The target was ferrous iron transport protein A, from bacteria.

Target sequence: MRNLTHGKLNTEYIIKAVETNDKELKEFLFTLGCYEGETVTIISILAENYVIAVKDARYSIDKDLAEVISI

Starting antibody Fv, numbered sequentially along its heavy (H:) and light (L:) chains: VH: EVQLVESGGGLVQPGGSLRLSCAASGFSIRIMPIHWVRQAPGKGLEWVASILPRRKSTSYADSVKGRFTISADTSKNTAYLQMNSLRAEDTAVYYCARSDYRAVDYHHGNFLVYWGQGTLVTVSS VL: DIQMTQSPSSLSASVGDRVTITCRASQSISDYLAWYQQKPGKAPKLLIYSADYLQSGVPSRFSGSRSGTDFTLTISSLQPEDFATYYCQQYYSSSLTFGQGTKVEIK

Modelled complex:
């Protein structure tokens, strides 16, 4: 598994890293709880949108954001 | 603290043009969806346009397609609404608003969490 | 576009009353519905998202529900600060649409 887009539905993964040079994007993902050591679960996927559960909240992120989350 | 401040409203003749600005602070407009919503005097809310600059994604209400253009200058953290071929029915207070990524499903959560205080556009002879 | 039909267009109520406002979607929108409160001269304020999730800081007397394409905003015991206009909004499609609004007035 390289990133979140390779993950299975309803499976809990531990985030290994947020792999991007885009500082603003990395800081934004951090505010959601998407950082090294935190768990993330994919709830649903449709048309390249990923509904994820992290830190007791759910977010709809696009594929580009999911691709930077290494698992 | 998230803040949105609209500016650029004023009086304009029918057929004229006007550009509205939405200055954002406390977040990056490149990453967060931004929306324009208008309200004619004494009337309800009407969505106008949306942008997500990171994805170069825009959408428009049918009533403004071909006349209005939403854009963003991420270096200034500011969104814009260019309004051309203005009509009397475009008279309204124009709000900019931000949604976020909260959702319980596979769609973007385009419910509007943060709002500016609005800028008045009057289209009159 | 998805049409949102709101009813009633206005109502008169007293402090302490239970108030119910409805919104019907012209097609299935799942739970992708929000409710807003707006006071004169002010921007709208988000009350409820995803049909029945209460936004942070909103009093618990506000609640939302869904039955098929029918959505309801309920104020269990109306307070003086609740006299305002209320709007529903669907976000199922990228073309967002609002209901026409419901004005809640003092009886």
């Amino acid at each position: 598994m390289r990133n979140l887009t390779h993950g299975k539905l309803n499976t809990e993964y531990i985030i290994k890293a947020v792999e991007t040079n885009d500082k603003e994007l990395k800081e934004f993902l951090f505010t959601l709880g998407c950082y090294e050591g935190e768990t993330v679960t994919i709830i649903s996927i449709l048309a390249e949108n990923y509904v994820i559960a992290v830190k007791d909240a759910r977010y709809s992120i696009d594929k580009d954001l999911a691709e930077v989350i290494s698992i | 603290e998230v803040q949105l401040v609209e500016s650029g409203g004023g009086l304009v003749q029918p057929g004229g043009s006007l550009r509205l600005s939405c200055a954002a602070s406390g977040f990056s407009i490149r990453i967060m969806p931004i929306h324009w919503v208008r309200q004619a005097p004494g009337k309800g809310l009407e969505w106008v346009a949306s942008i997500l600059p990171r994805r170069k994604s825009t959408s428009y209400a049918d009533s403004v397609k071909g006349r209005f253009t939403i854009s963003a200058d991420t270096s200034k953290n500011t969104a814009y609404l260019q309004m051309n071929s203005l009509r009397a029915e475009d008279t309204a207070v124009y709000y900019c608003a931000r949604s976020d990524y909260r959702a319980v499903d596979y769609h973007h959560g385009n419910f509007l969490v943060y709002w500016g205080q609005g800028t008045l556009v009057t289209v009159s002879s | 576009d998805i049409q949102m039909t709101q009813s009633p267009s206005s109502l008169s109520a007293s402090v302490g009353d239970r108030v119910t406002i409805t919104c019907r979607a012209s097609q299935s929108i799942s739970d992708y519905l929000a409710w807003y409160q707006q006071k004169p001269g002010k921007a709208p304020k988000l009350l409820i998202y995803s049909a029945d999730y209460l936004q942070s800081g909103v009093p618990s007397r506000f609640s939302g529900s869904r039955s098929g394409t029918d959505f309801t905003l309920t104020i269990s015991s109306l307070q003086p600060e609740d006299f305002a206009t209320y709007y529903c909004q669907q976000y199922y499609s990228s073309s967002l649409t609002f209901g026409q609004g419901t004005k809640v007035e003092i009886k």

All structures and outcomes here came from a prediction model, and none was checked by experiment.

## Mutant 1

The starting design, the first reference, received H:R55->K in CDR-H2 and H:D105->P in CDR-H3. H:R55 had formed a salt bridge with D62 (target residues carry no prefix), while H:D105 had grazed S44 and V51. Predicted binding was essentially unchanged, and neither swap was kept. Lysine preserved the charge and the bridge, and proline made no lasting contact.

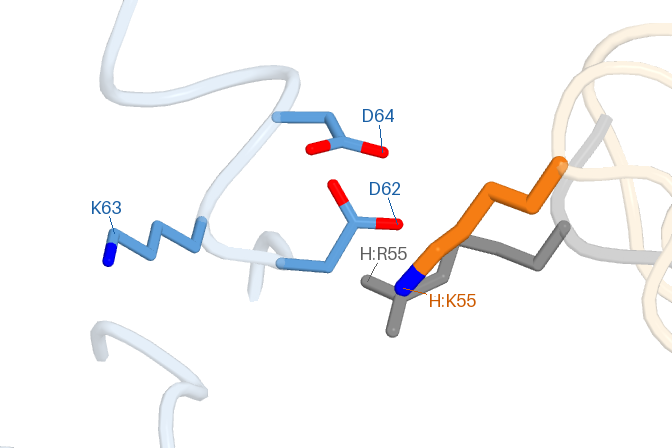
H:R55->K near D62, K63 and D64, with the old side chain gray, the new one orange and the target blue. Dashes in these pictures mark polar contacts in a single prediction; a bond that most other predictions lack is treated as absent in the text.

## Mutant 2

H:H108->P replaced a CDR-H3 histidine that had brushed N49 and S60. The mutant was expected to be a stronger binder and became the reference. Proline rested against S60, and H:Y106 gained contact with S44. Because proline restricts the backbone, it may have steadied the loop against the target's strands.

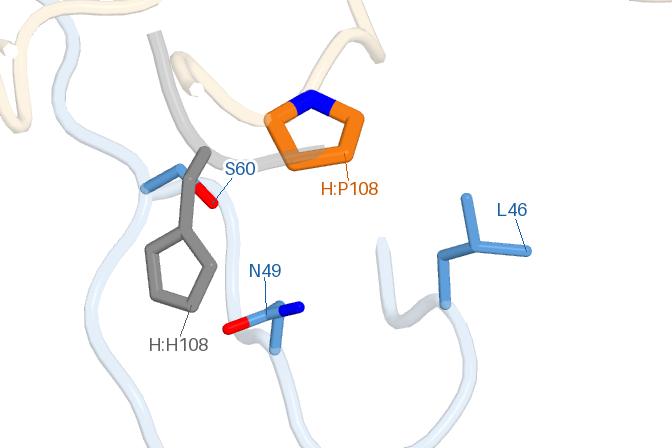
H:H108->P with L46, N49 and S60.

## Mutant 3

H:R102->T and H:V104->D changed CDR-H3 where arginine had lain against Y59 and valine had made a backbone hydrogen bond to R58. The calculation disfavored the pair, and it was dropped. The model could not place the binder reliably, leaving the cause open.

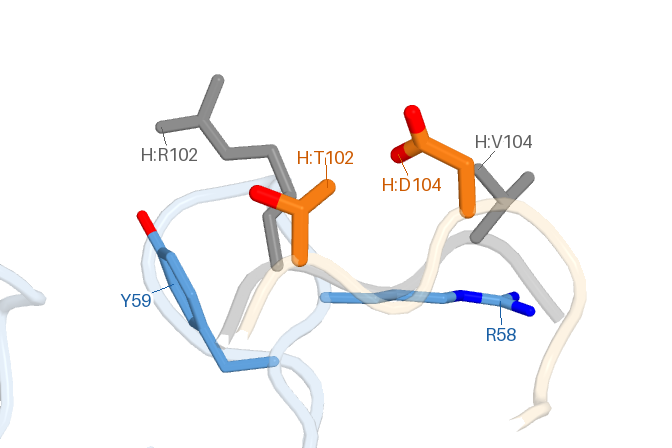
H:R102->T and H:V104->D with R58 and Y59.

## Mutant 4

H:I31->F enlarged a CDR-H1 residue nestled against helical E24, L25 and F28. Predicted binding was reduced. Phenylalanine reached the same residues, but the bond from H:V104 to R58 disappeared. The ring may have shifted the binder without finding new partners, so isoleucine stayed.

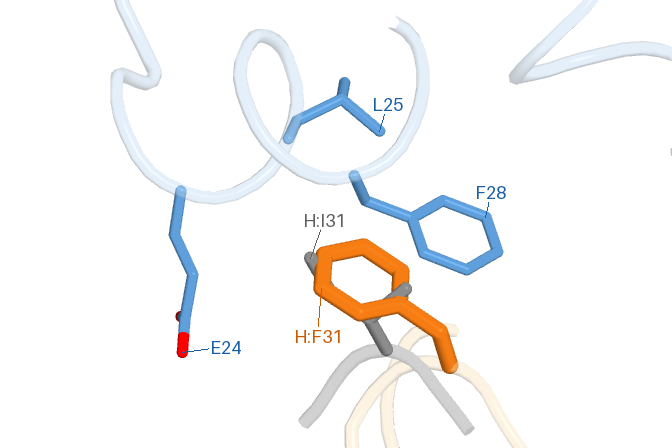
H:I31->F with E24, L25 and F28.

## Mutant 5

H:V104->D was made alone, at the valine whose backbone had bonded to R58. This was computed to be unfavorable and was discarded. Aspartate only skimmed V51 and R58, with no salt bridge to offset the lost hydrogen bond. This swap could have explained the loss in mutant 3, leaving the effect of H:R102->T unknown.

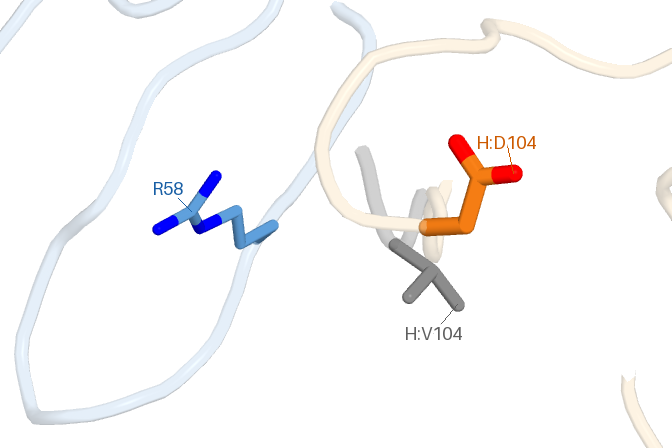
H:V104->D beside R58.

## Mutant 6

H:Y106->S removed a CDR-H3 ring that had leaned on S44. The model rated binding about the same, so the reference stood. Serine made a backbone hydrogen bond to S44, while H:R30 settled against E24 and H:Y101 reached I61. The ring appeared dispensable.

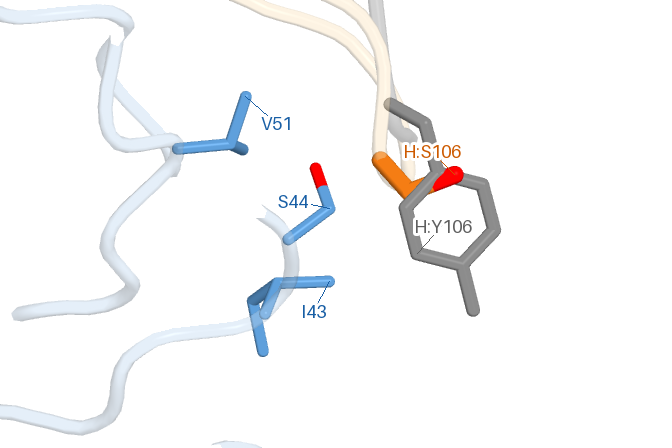
H:Y106->S with I43, S44 and V51.

## Mutant 7

H:A103->Q lengthened a CDR-H3 residue that had fitted against Y59 and S60 and paired backbones with R58. A weaker binder was expected, and alanine stayed. The pairing survived and H:R54 gained a salt bridge to D64, but the fit against Y59 and S60 was lost, as was the H:V104 bond to R58. Glutamine was probably too long to sit close to the strand.

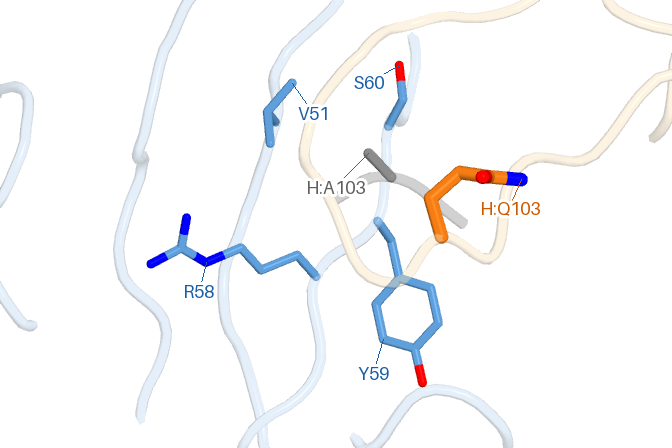
H:A103->Q with V51, R58, Y59 and S60.

## Mutant 8

H:M32->Y in CDR-H1 was combined with H:Y106->S. The methionine had touched F28, and the tyrosine S44. The calculation favored this mutant, and both swaps entered the reference. H:Y32 lay against F28, while H:S106 lightly met S44, L46 and V51. Since the serine alone had been neutral, the gain probably came from matching an aromatic ring to F28, although the swaps could have cooperated.

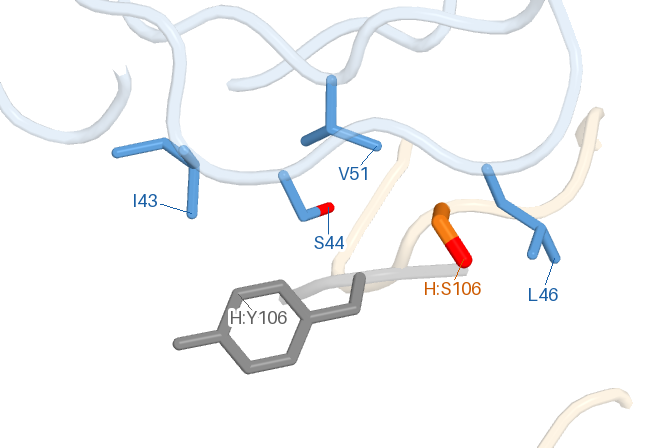
H:Y106->S with I43, S44, L46 and V51.

## Mutant 9

H:Y101->N altered a CDR-H3 residue that had contacted F28, Y59, I61 and L65 and paired backbones with S60. By the model, this mutant was far less likely to bind, and it was dropped. Asparagine kept F28 and the pairing and added a hydrogen bond to the S60 backbone, while H:R55 bridged to E48. These polar gains apparently could not replace the ring's coverage of Y59, I61 and L65.

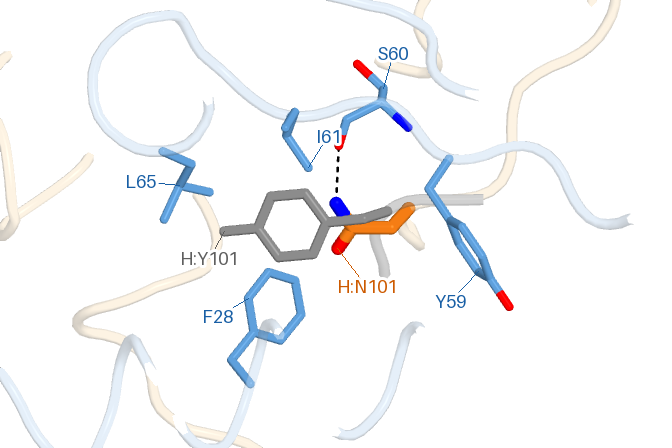
H:Y101->N with F28, Y59, S60, I61 and L65.

## Mutant 10

H:R54->K exchanged a CDR-H2 arginine that had bridged to D62 and rested on L65. Predicted binding fell sharply, so arginine was retained. No dependable binding arrangement emerged. As the charge was conserved, arginine's reach or its flat guanidinium group may have been what mattered.

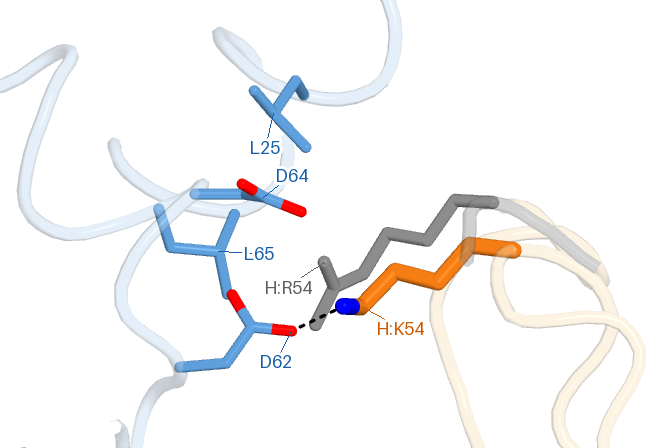
H:R54->K with L25, D62, D64 and L65.

## Mutant 11

H:A103->D introduced a charge where alanine had met V51, Y59 and S60 and paired with the R58 backbone. The swap was computed to be strongly unfavorable and was discarded. Aspartate held the pairing and S60, which H:P108 also touched, but lost V51 and Y59. A carboxylate was probably costly to bury in this partly hydrophobic spot.

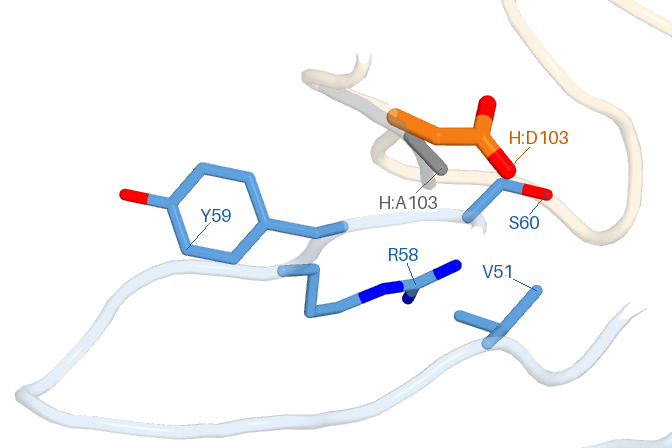
H:A103->D with V51, R58, Y59 and S60.

## Mutant 12

L:Y32->A trimmed a CDR-L1 tyrosine that had made no persistent contact with the target. Predicted binding improved, and this became the reference. Alanine made no such contact either, so the contacts did not explain the gain. An indirect effect on neighboring CDR-H3 was possible.

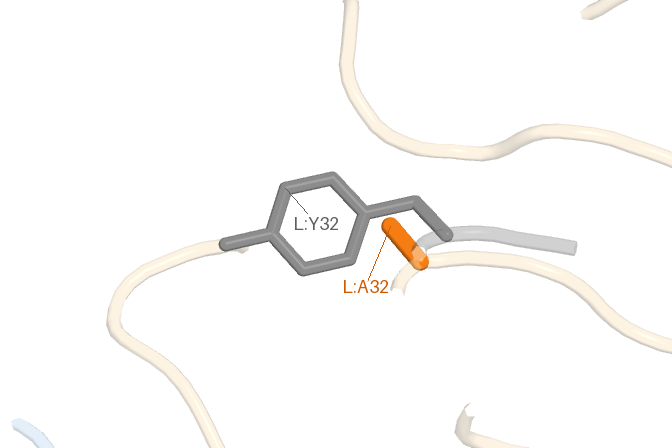
L:Y32->A, with no target residue close enough to draw.

## Mutant 13

H:K56->G in CDR-H2 came with H:D100->A in CDR-H3, at positions that had not steadily engaged the target. The mutant was less likely to bind, by the model, and neither swap was kept. The new residues also stayed clear of the target. Loop support may have suffered, but the contacts implicated neither swap.

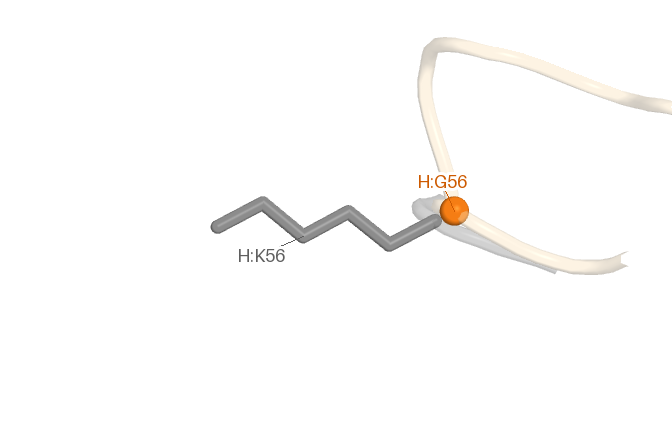
H:K56->G, with no target residue near enough to show.

## Mutant 14

H:A103->W put a large ring in place of the alanine lying along R58, Y59 and S60. It was expected to be a much weaker binder and was set aside. Tryptophan touched all of these plus V51 and kept the backbone pairing, yet H:I31 lost E24 and H:H107 lost L46. Its bulk probably pushed other parts of the interface apart.

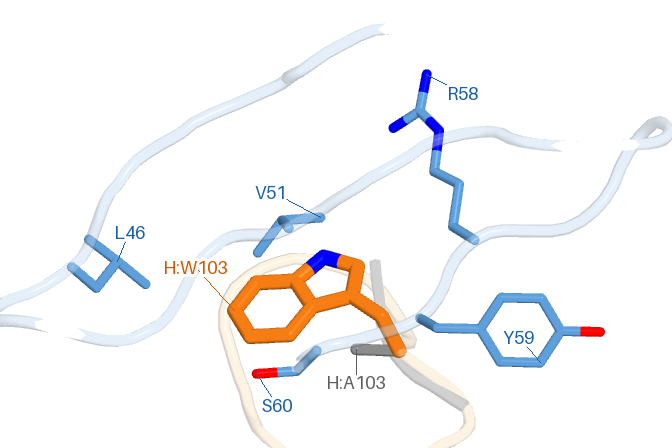
H:A103->W with L46, V51, R58, Y59 and S60.

## Mutant 15

H:S106->L replaced the serine that had loosely bordered S44, L46, V51 and S60. The calculation disfavored it, and serine stayed. Leucine sat against S44, much as tyrosine had. Size alone was thus an unlikely cause. Losing a hydroxyl may have mattered, but the contacts gave no clear answer.

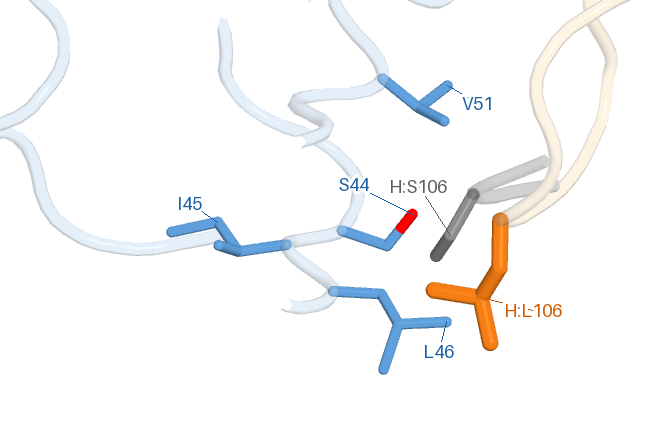
H:S106->L with S44, I45, L46 and V51.

## Mutant 16

H:A103->T was paired with H:L112->F, also in CDR-H3. The alanine had lain along R58, Y59 and S60, while the leucine had no regular target partner. Predicted binding hardly moved, and the reference was retained. Threonine kept the R58 pairing and S60, although both it and H:Y101 lost Y59. H:F112 stayed off the target. A small, uncharged residue seemed tolerable at H:103, unless the second swap masked a cost.

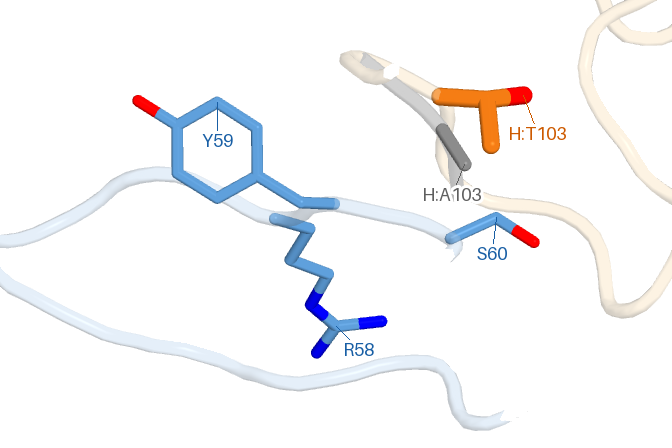
H:A103->T with R58, Y59 and S60.

## Mutant 17

H:Y101->R replaced the ring that had covered F28, Y59 and L65 while its backbone paired with S60. Predicted binding was reduced, so tyrosine stayed. Arginine kept F28 and the pairing, and added a hydrogen bond to the S60 backbone and a salt bridge to D62. H:R54 gained L25 and D64, and H:A103 shifted its packing from S60 to R58. As with asparagine, polar gains apparently failed to make up for losing Y59 and L65.

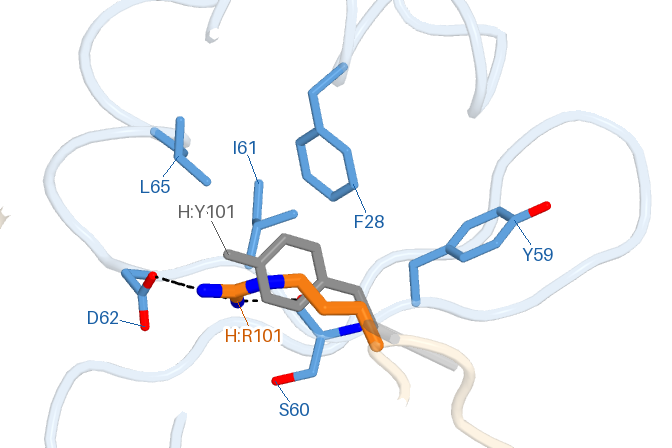
H:Y101->R with F28, Y59, S60, I61, D62 and L65.

## The resulting design

Mutant 12 was the best overall, carrying H:M32->Y, H:Y106->S, H:H108->P and L:Y32->A. It was expected to be a much stronger binder than the starting design, although its modelled interface was only moderately confident.

Final sequence: VH: EVQLVESGGGLVQPGGSLRLSCAASGFSIRIYPIHWVRQAPGKGLEWVASILPRRKSTSYADSVKGRFTISADTSKNTAYLQMNSLRAEDTAVYYCARSDYRAVDSHPGNFLVYWGQGTLVTVSS VL: DIQMTQSPSSLSASVGDRVTITCRASQSISDALAWYQQKPGKAPKLLIYSADYLQSGVPSRFSGSRSGTDFTLTISSLQPEDFATYYCQQYYSSSLTFGQGTKVEIK

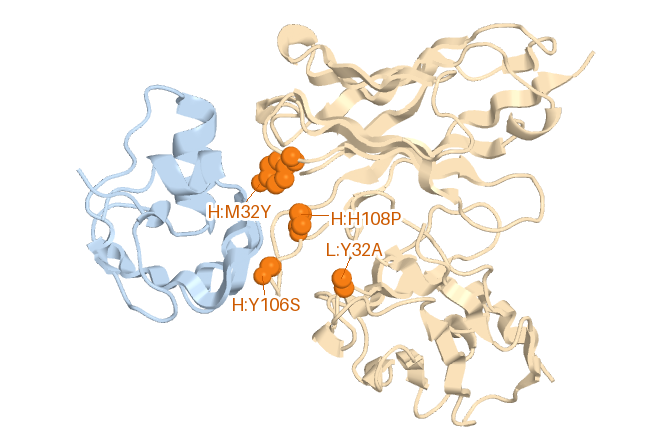
The whole final complex, with the target pale blue, the binder pale orange and the changed side chains as orange spheres.

## What the predictions favored

The heavy chain carried the interface. CDR-H3 paired with the target's R58 to S60 strand through the backbones of H:A103 and H:Y101. The predictions favored a small, uncharged side chain at H:103 and tyrosine at H:101, covering F28, Y59 and L65. Against the helix bearing F28, they favored isoleucine at H:31 and probably tyrosine at H:32.

Acidic target residues were met by basic ones: H:R30 at D22 and E24, H:R54 at D62, and H:R55 at E48, D62 and D64. H:54 appeared to need arginine, whereas H:55 took lysine in a double swap. Proline at H:108 and alanine at L:32 improved predicted binding, possibly through loop shape, and H:106 accepted serine or tyrosine.

The calculations argued against long, bulky or acidic residues at H:103, aspartate at H:104, phenylalanine at H:31 and leucine at H:106. They also disfavored giving up the H:101 ring, even in return for new hydrogen bonds or salt bridges.